# Fitting a nanobody to Jiulongibacter sediminis hypoxanthine phosphoribosyltransferase

This site on hypoxanthine phosphoribosyltransferase from Jiulongibacter sediminis mixes greasy side chains with charged ones, spread over a helix, nearby strands and loops. A binder has to cover the nonpolar surface without stranding a charge away from both water and a partner. Here the binder is a nanobody, and each variant is compared with the baseline, the best design up to that point. All structures and binding effects are computed predictions, not measurements.

Target sequence: MITIKDKKFVSLIPKDVLESRIEILAQQLNKEFKGKNPLLIGILNGSFMFLSELSKHLDFQCEISFVKVKSYENMHSSGLVTELIGLTENIENRDVIIVEDIVDTGLTLNRILPDFDKKKPNSIKIVTMLFKESAFKGNYRPDFKAFVIDDVFVAGYGLDYNGYGRNLNQIVKVSD

Starting nanobody: EVQLVESGGGLVQAGGSLRLSCVASGITLRSRFTAWYRQPPGNERDWVATIDDDAIQYADSVKGRFTVSRDNAKNTLYLQMNSLEPEDTATYYCWDLLSNIWGQGTLVTVSS

The predicted pose of the binder on its target:
């Protein structure tokens, strides 16, 4: 039982299981991307811990970058204010790997991947730590995933509840 | 209703072998991420092994001695335990990630 702010959480995926599976996922990427010098793009904030652990097990040359998508929370208090960390790399003819902490509805990727496609990369692959398959309704299905989970609220390993819990070393789910 | 029922535990001498079963109902184990855990007396639950369609993984303490398998026709997960040692004494549980359901456990006692 772990408390994050006003809610109680229970362990869902412990550290050892989580990190052992991430290593397997990295070996799948090693087989597919050996010699291709891909660009990994983490989707901030939540992907930071997963991408860090994943990258420790990659054995090919790669570049690592991050993007942060627009937030709607700033639109109501002072007009349209956006926090955007955009892509600074030229991805034309590059192999691109999008790294997500969780894909649930898939709507975030629906908003960003068309813009990446317009820049004519050689390929775009999607790697996610967590996939809520039953909730998915997006246009861009993950190519690689560590775990398929039920449609429950989770935190930890980069995922937050109201800003907290990102630094937990496991995945926890909300307790009833 | 999802249920997982472990069986096959018992008393075994060190160096011996034992095969545990976990029969599932209310879910189909095919394509599931499932695991074996164990709880030694007076200790917390420890991960033993996982299986899904992509990989089988083992905790370092059991590699080379334990083997996980799955019989989809019988909807049953197995744990073959060889070269058993007294420190393998524990209640063994199976677990399904998607449903987050645990079995009742089966006790394994390894005597020296």
């Amino acid at each position: 039982m772990i408390t994050i702010k006003d809610k109680k959480f229970v362990s869902l995926i412990p550290k050892d299981v989580l990190e052992s599976r991430i290593e397997i996922l990295a070996q799948q990427l090693n087989k597919e991307f050996k010699g291709k010098n891909p660009l990994l793009i983490g989707i901030l904030n939540g992907s930071f811990m997963f991408l860090s652990e994943l990258s420790k097990h990659l054995d090919f040359q790669c570049e690592i970058s991050f993007v942060k998508v627009k937030s709607y929370e700033n639109m109501h208090s002072s007009g349209l204010v956006t926090e955007l960390i955009g892509l600074t790399e030229n991805i034309e003819n590059r192999d691109v790997i999008i790294v997500e902490d969780i894909v649930d509805t898939g709507l975030t990727l629906n908003r960003i991947l068309p813009d990446f496609d317009k820049k004519k990369p050689n390929s775009i692959k999607i790697v996610t730590m967590l996939f809520k398959e039953s909730a998915f309704k997006g246009n861009y299905r993950p190519d690689f995933k560590a775990f398929v989970i039920d449609d429950v609220f989770v935190a930890g390993y980069g995922l937050d509840y109201n800003g907290y819990g990102r630094n937990l070393n496991q995945i926890v789910k909300v307790s009833d | 209703e999802v249920q997982l029922v472990e069986s096959g535990g018992g008393l075994v001498q060190a160096g011996g072998s034992l095969r545990l079963s976990c029969v599932a109902s209310g879910i189909t184990l095919r394509s599931r991420f499932t695991a074996w855990y164990r709880q030694p007396p007076g200790n917390e639950r420890d991960w033993v092994a996982t299986i899904d369609d992509d990989a089988i993984q083992y905790a370092d303490s059991v590699k080379g001695r334990f083997t996980v398998s799955r019989d989809n026709a019988k909807n049953t997960l197995y744990l073959q335990m060889n070269s058993l040692e007294p420190e393998d004494t524990a209640t063994y549980y199976c677990w399904d990630l998607l449903s987050n359901i645990w079995g009742q456990g089966t006790l394994v006692t390894v005597s020296s």

Residues are numbered sequentially along each chain, not by an antibody scheme. Mutations always belong to the binder.

## L98→V

The L98→V mutant is expected to bind far less avidly than the baseline, the starting nanobody. In CDR3, L98 rests against the target's loop residues I149 and D150. Valine is also nonpolar, but shorter and branched nearer the backbone. No reliable bound arrangement emerges, so there are no new contacts to explain the drop. Leucine stays.

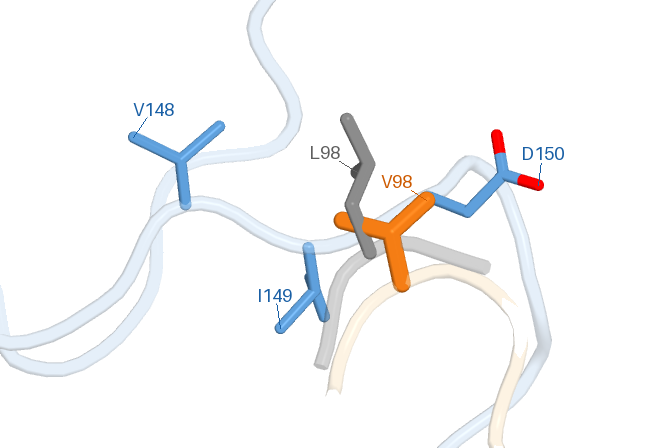
L98→V beside target V148, I149 and D150, with the old side chain gray, the new one orange and target residues blue. Throughout, dashed lines are the polar contacts of just the one model drawn; only those that persist from model to model count as bonds in the text.

## F33→I

The prediction for F33→I is severely impaired binding. F33, in CDR1, lies against the target's V17 and F147, spanning helix and loop. The isoleucine variant cannot be placed with confidence. A plausible reading is that this spot needs the reach and flat face of a ring, beyond simple greasiness. The mutation is dropped.

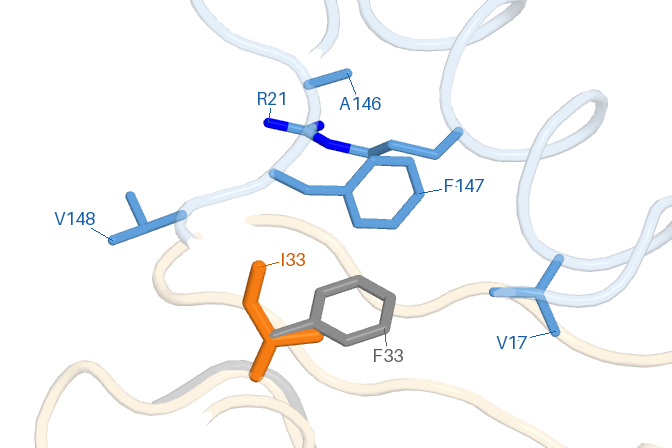
F33→I laid onto the baseline pose, near target V17, R21 and F147.

## T50→Y

With T50→Y, the binder is predicted to hold the target more firmly. Threonine in CDR2 only grazes the target's V17. Tyrosine extends along the helix, contacting V17, S20, R21 and I24, and hydrogen bonds to S20 and the backbone of R21. The binder's A55 also gains contact with R21, while Q57 gives up a hydrogen bond to S20.

The gain probably comes from filling underused space with a ring that covers nonpolar atoms and a hydroxyl that finds polar partners. This variant becomes the baseline.

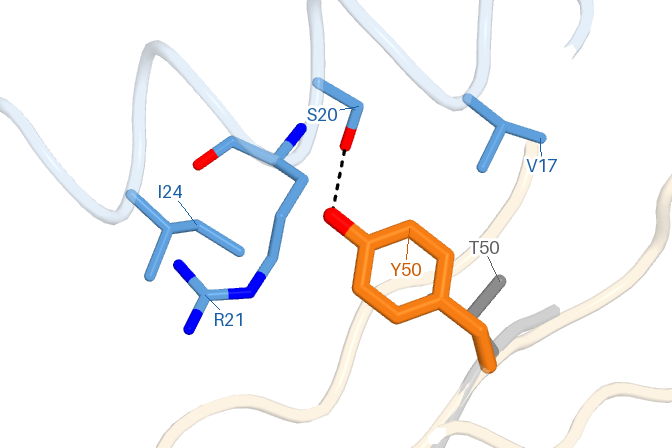
T50→Y with target V17, S20, R21 and I24.

## L97→V

The L97→V mutant should, by prediction, bind much less avidly than the baseline. L97 in CDR3 nestles among the target's L12, I13, F147 and I149, a wholly hydrophobic cluster. With valine, no dependable complex is found. Leucine's length and shape likely let it meet both the strand and the loop, and it is retained.

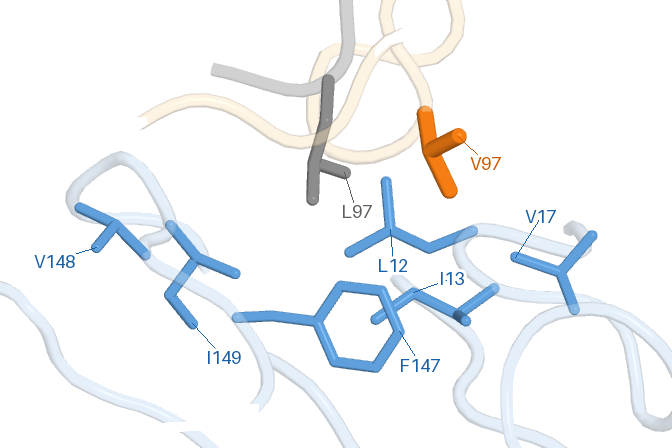
L97→V amid target L12, I13, F147 and I149.

## F33→P/D52→L

Modeling of F33→P/D52→L gives greatly impaired binding. The nanobody adopts a different pose, in which P33 only brushes the target's R21 and F147, where the ring sat against V17 and F147. In CDR2, D52 had formed a salt bridge with target R21; leucine instead lies against S20, R21 and I24. Losing the ring or the charge could each hurt, and this variant cannot separate them. Neither mutation is kept.

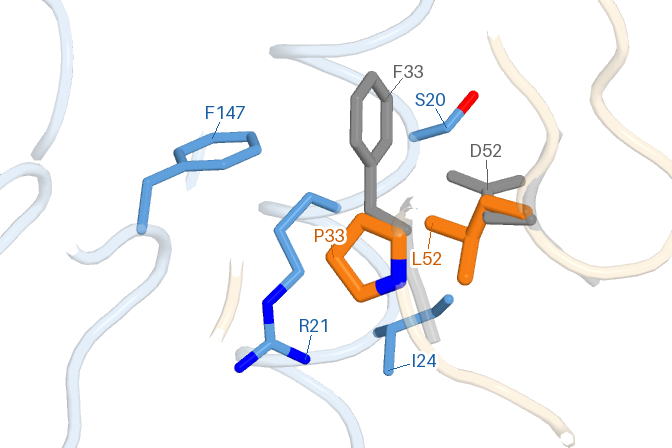
F33→P/D52→L with target S20, R21, I24 and F147, the old binder laid onto the new pose.

## D54→H

With D54→H, the binder is expected to hold the target less firmly. D54 in CDR2 also pairs with the target's R21. Histidine still touches that arginine but, being mostly neutral, offers no salt bridge. The binder's Y50 loses target I24 and its A55 loses R21, although framework Y37 picks up P14. The cost may reflect this loosening along the helix as much as the missing charge. Aspartate stays.

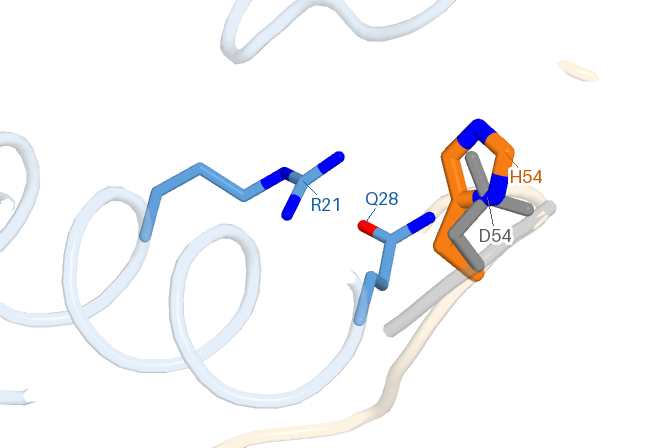
D54→H near target R21 and Q28.

## Q57→I

The Q57→I mutant is predicted to bind far less avidly than the baseline. Q57 in CDR2 leans on the target's I24, whereas isoleucine contacts V17, S20 and R21. Meanwhile the binder's Y50 loses its contact with S20 and its hydrogen bonds to the helix. The branched side chain seems to compete for surface that tyrosine uses better, so new contacts need not mean a net gain. The baseline is unchanged.

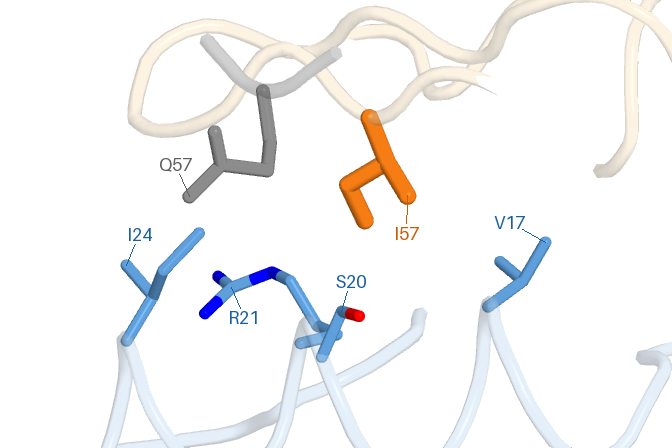
Q57→I with target V17, S20, R21 and I24.

## L98→S

The computed result for L98→S is impaired binding. In this baseline, L98 covers the target's V148, I149 and D150. Small, polar serine skims V148 and D150 and leaves I149, suggesting that the loop needs more nonpolar cover. A new contact between the binder's N100 and target K173 does not compensate, and serine is discarded.

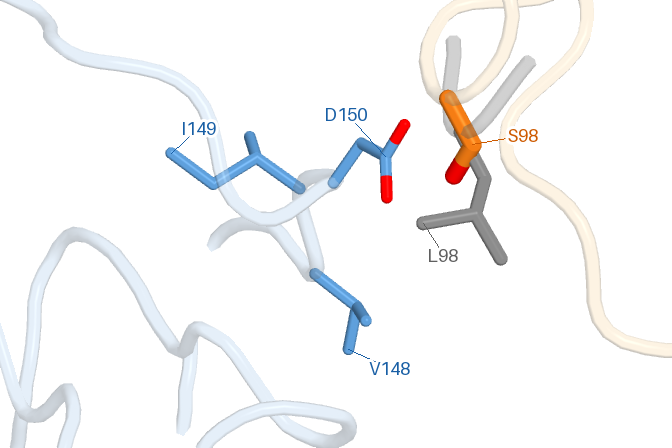
L98→S beside target V148, I149 and D150.

## L97→K

With L97→K, the binder is modeled as holding the target much less firmly, and no credible pose is found. Lysine has length, but would bring a positive charge among the target's L12, I13, F147 and I149, none of whose side chains can pair with it. Burying that charge is probably costly. L97 remains.

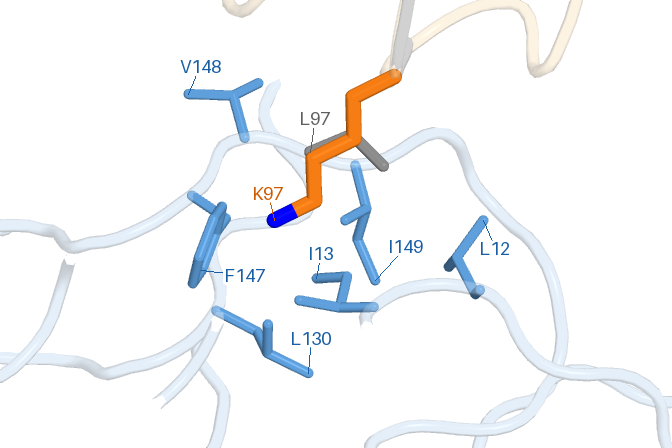
L97→K laid onto the baseline pose, among target L12, I13, F147 and I149.

## N100→D

The N100→D mutant is expected to bind more avidly than the baseline. N100 in CDR3 makes only glancing contact with the target's L12 and K173. Aspartate, nearly the same shape, settles against L12 and forms a salt bridge with K173. The binder's F33 also gains contact with target R21. Adding a complementary charge without extra bulk is the likely benefit. The new baseline carries Y50 and D100.

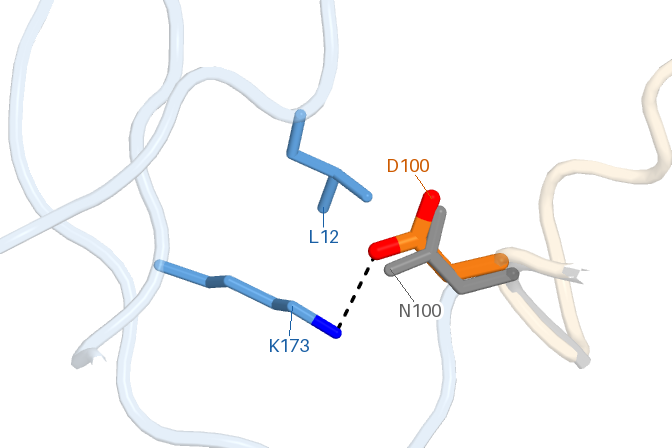
N100→D with target L12 and K173.

## Q57→G/L98→V

The prediction for Q57→G/L98→V is improved binding. Glycine gives up glutamine's contact with target I24 and scarcely reaches S20, while valine keeps leucine's contacts with V148, I149 and D150. The binder's framework engages further, Y37 with target P14 and W47 with D16, even as D54 loses its salt bridge to R21.

Removing the side chain at 57 may let the nanobody seat differently, but neither mutation can be credited alone. L98→V fared very poorly in the starting nanobody, so its effect appears to depend on the surrounding sequence. Both mutations join the baseline.

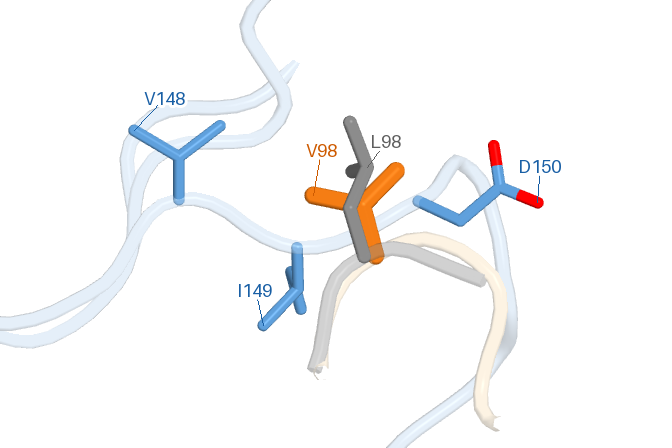
The L98→V half of the pair, beside target V148, I149 and D150.

## Y50→P

With Y50→P, the binder is predicted to hold the target far less firmly. Proline can reproduce neither tyrosine's cover of target V17, S20, R21 and I24 nor its hydrogen bonds, and it may distort the binder's backbone. The complex has no trustworthy pose, consistent with Y50 acting as an anchor. Tyrosine stays.

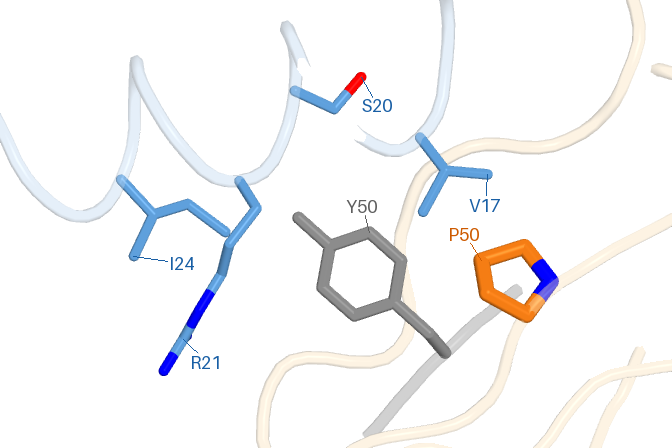
Y50→P with target V17, S20, R21 and I24.

## G57→N/D100→R

The G57→N/D100→R mutant is expected to bind much less avidly than the baseline, with no reliable pose. Arginine replaces the partner of target K173 with a bulky like charge, while asparagine restores a side chain near target S20. Repulsion is an appealing explanation, but crowding at 57 could contribute too. Both are set aside.

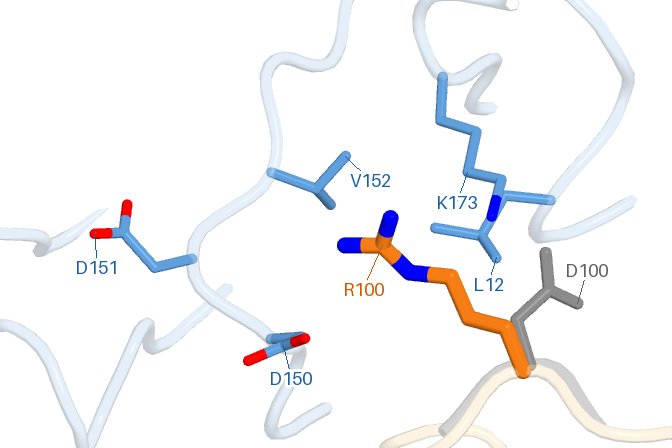
D100→R laid onto the baseline pose, near target L12, D150 and K173.

## W95→I

Modeling of W95→I gives sharply impaired binding. W95 in CDR3 has only marginal contact with the target's L12, and isoleucine makes no consistent contact at all. More tellingly, the binder's L97 loses target I149. The large ring may support the shape of CDR3, mattering more than its direct contact suggests. It is retained.

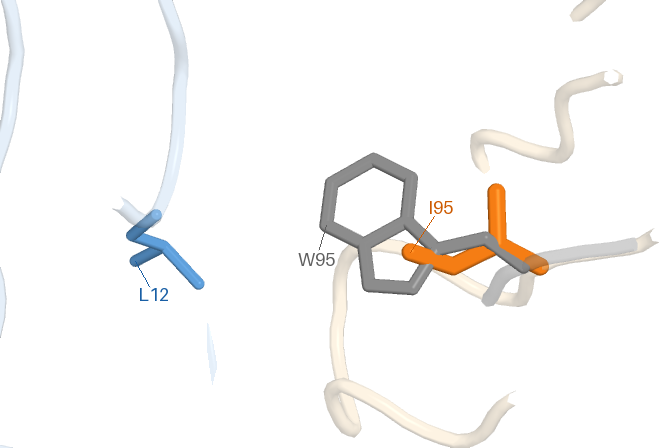
W95→I near target L12.

## A55→G

With A55→G, the binder is predicted to hold the target about as firmly. The CDR2 alanine touches the target's R21 and I24, which glycine only grazes. The binder's D54 regains its salt bridge with R21, while V98 loses target I149. These shifts may roughly cancel, and the baseline keeps alanine.

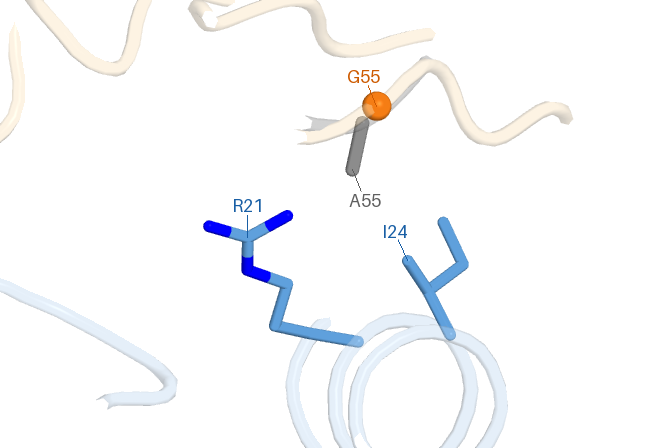
A55→G with target R21 and I24.

## I56→V

The I56→V mutant is expected to bind much as the baseline does. Either side chain at this CDR2 position is at the very limit of contact with target I24, so trimming it probably removes little from the interface. The baseline keeps isoleucine.

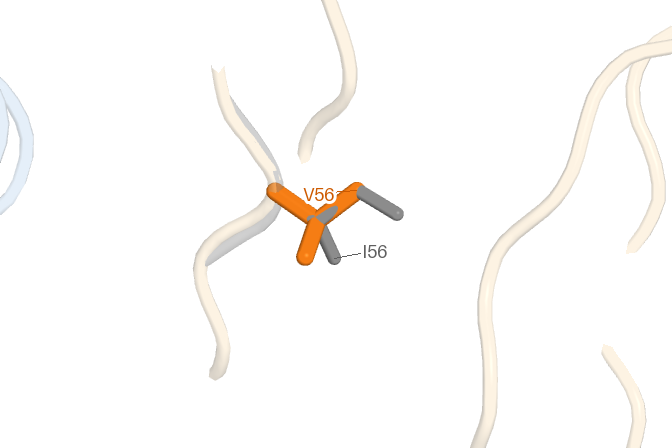
I56→V, with no target residue close enough to be drawn.

## F33→V/L97→I

The computed result for F33→V/L97→I is severely impaired binding, without a convincing pose. Valine removes the ring that meets target V17 and F147. Isoleucine matches leucine's size but moves its branch, which may spoil the fit among target L12, I13, F147 and I149. The blame cannot be divided, though both positions have already resisted single substitutions. Neither is adopted.

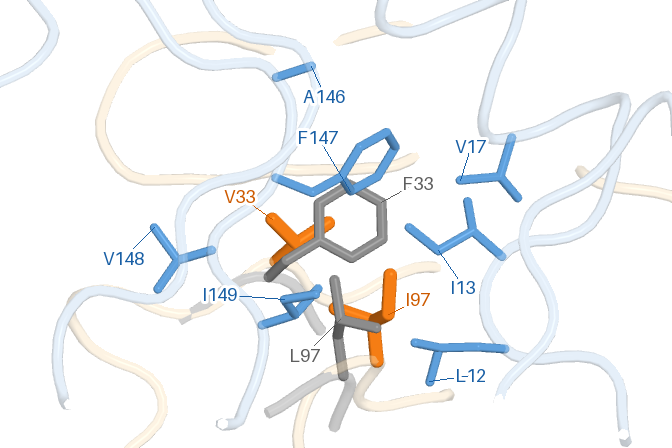
F33→V/L97→I with target L12, I13, V17, F147 and I149.

## The resulting design

The best design carries T50→Y/Q57→G/L98→V/N100→D. It is predicted to bind far better than the starting nanobody, with a confidently modeled interface.

Final nanobody: EVQLVESGGGLVQAGGSLRLSCVASGITLRSRFTAWYRQPPGNERDWVAYIDDDAIGYADSVKGRFTVSRDNAKNTLYLQMNSLEPEDTATYYCWDLVSDIWGQGTLVTVSS

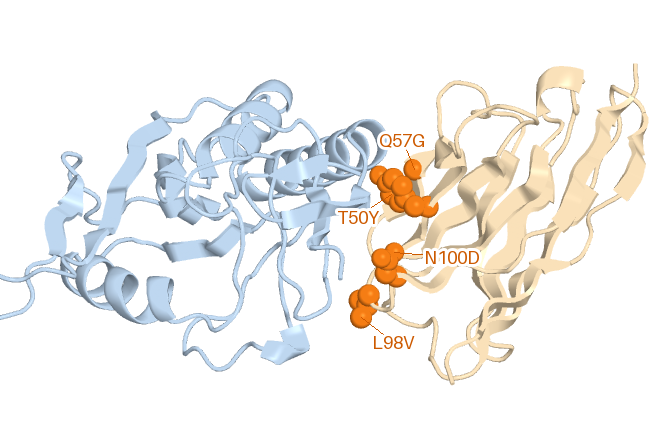
The final complex, with the target pale blue, the binder pale orange and side chains that differ from the start as orange spheres.

## What this target wants from a binder

The predictions favor closely fitted nonpolar side chains over the target's hydrophobic patch: leucine at binder position 97 against L12, I13, F147 and I149, and phenylalanine at 33 against V17 and F147. W95 appears to support this fit. Position 98 prefers nonpolar cover for the target's V148 to D150, with valine favored only in a design that also has Y50, G57 and D100.

Along the target's helix, the models favor tyrosine at 50 for both surface cover and hydrogen bonds, with nothing crowding it from 57. The binder's framework residues Y37 and W47 extend the interface over target P14, D16, V17 and S20. Acidic side chains suit the target's positive charges, with D52 meeting R21 and D100 meeting K173. The salt bridge from D54 comes and goes, though aspartate is still preferred there to histidine. Positions 55 and 56 tolerate slight trimming.

The predictions argue against shrinking 33 or 95, shortening or charging 97, and placing proline at 50, isoleucine at 57 or serine at 98. A positive charge facing target K173 is also suspect, though it was never tested alone.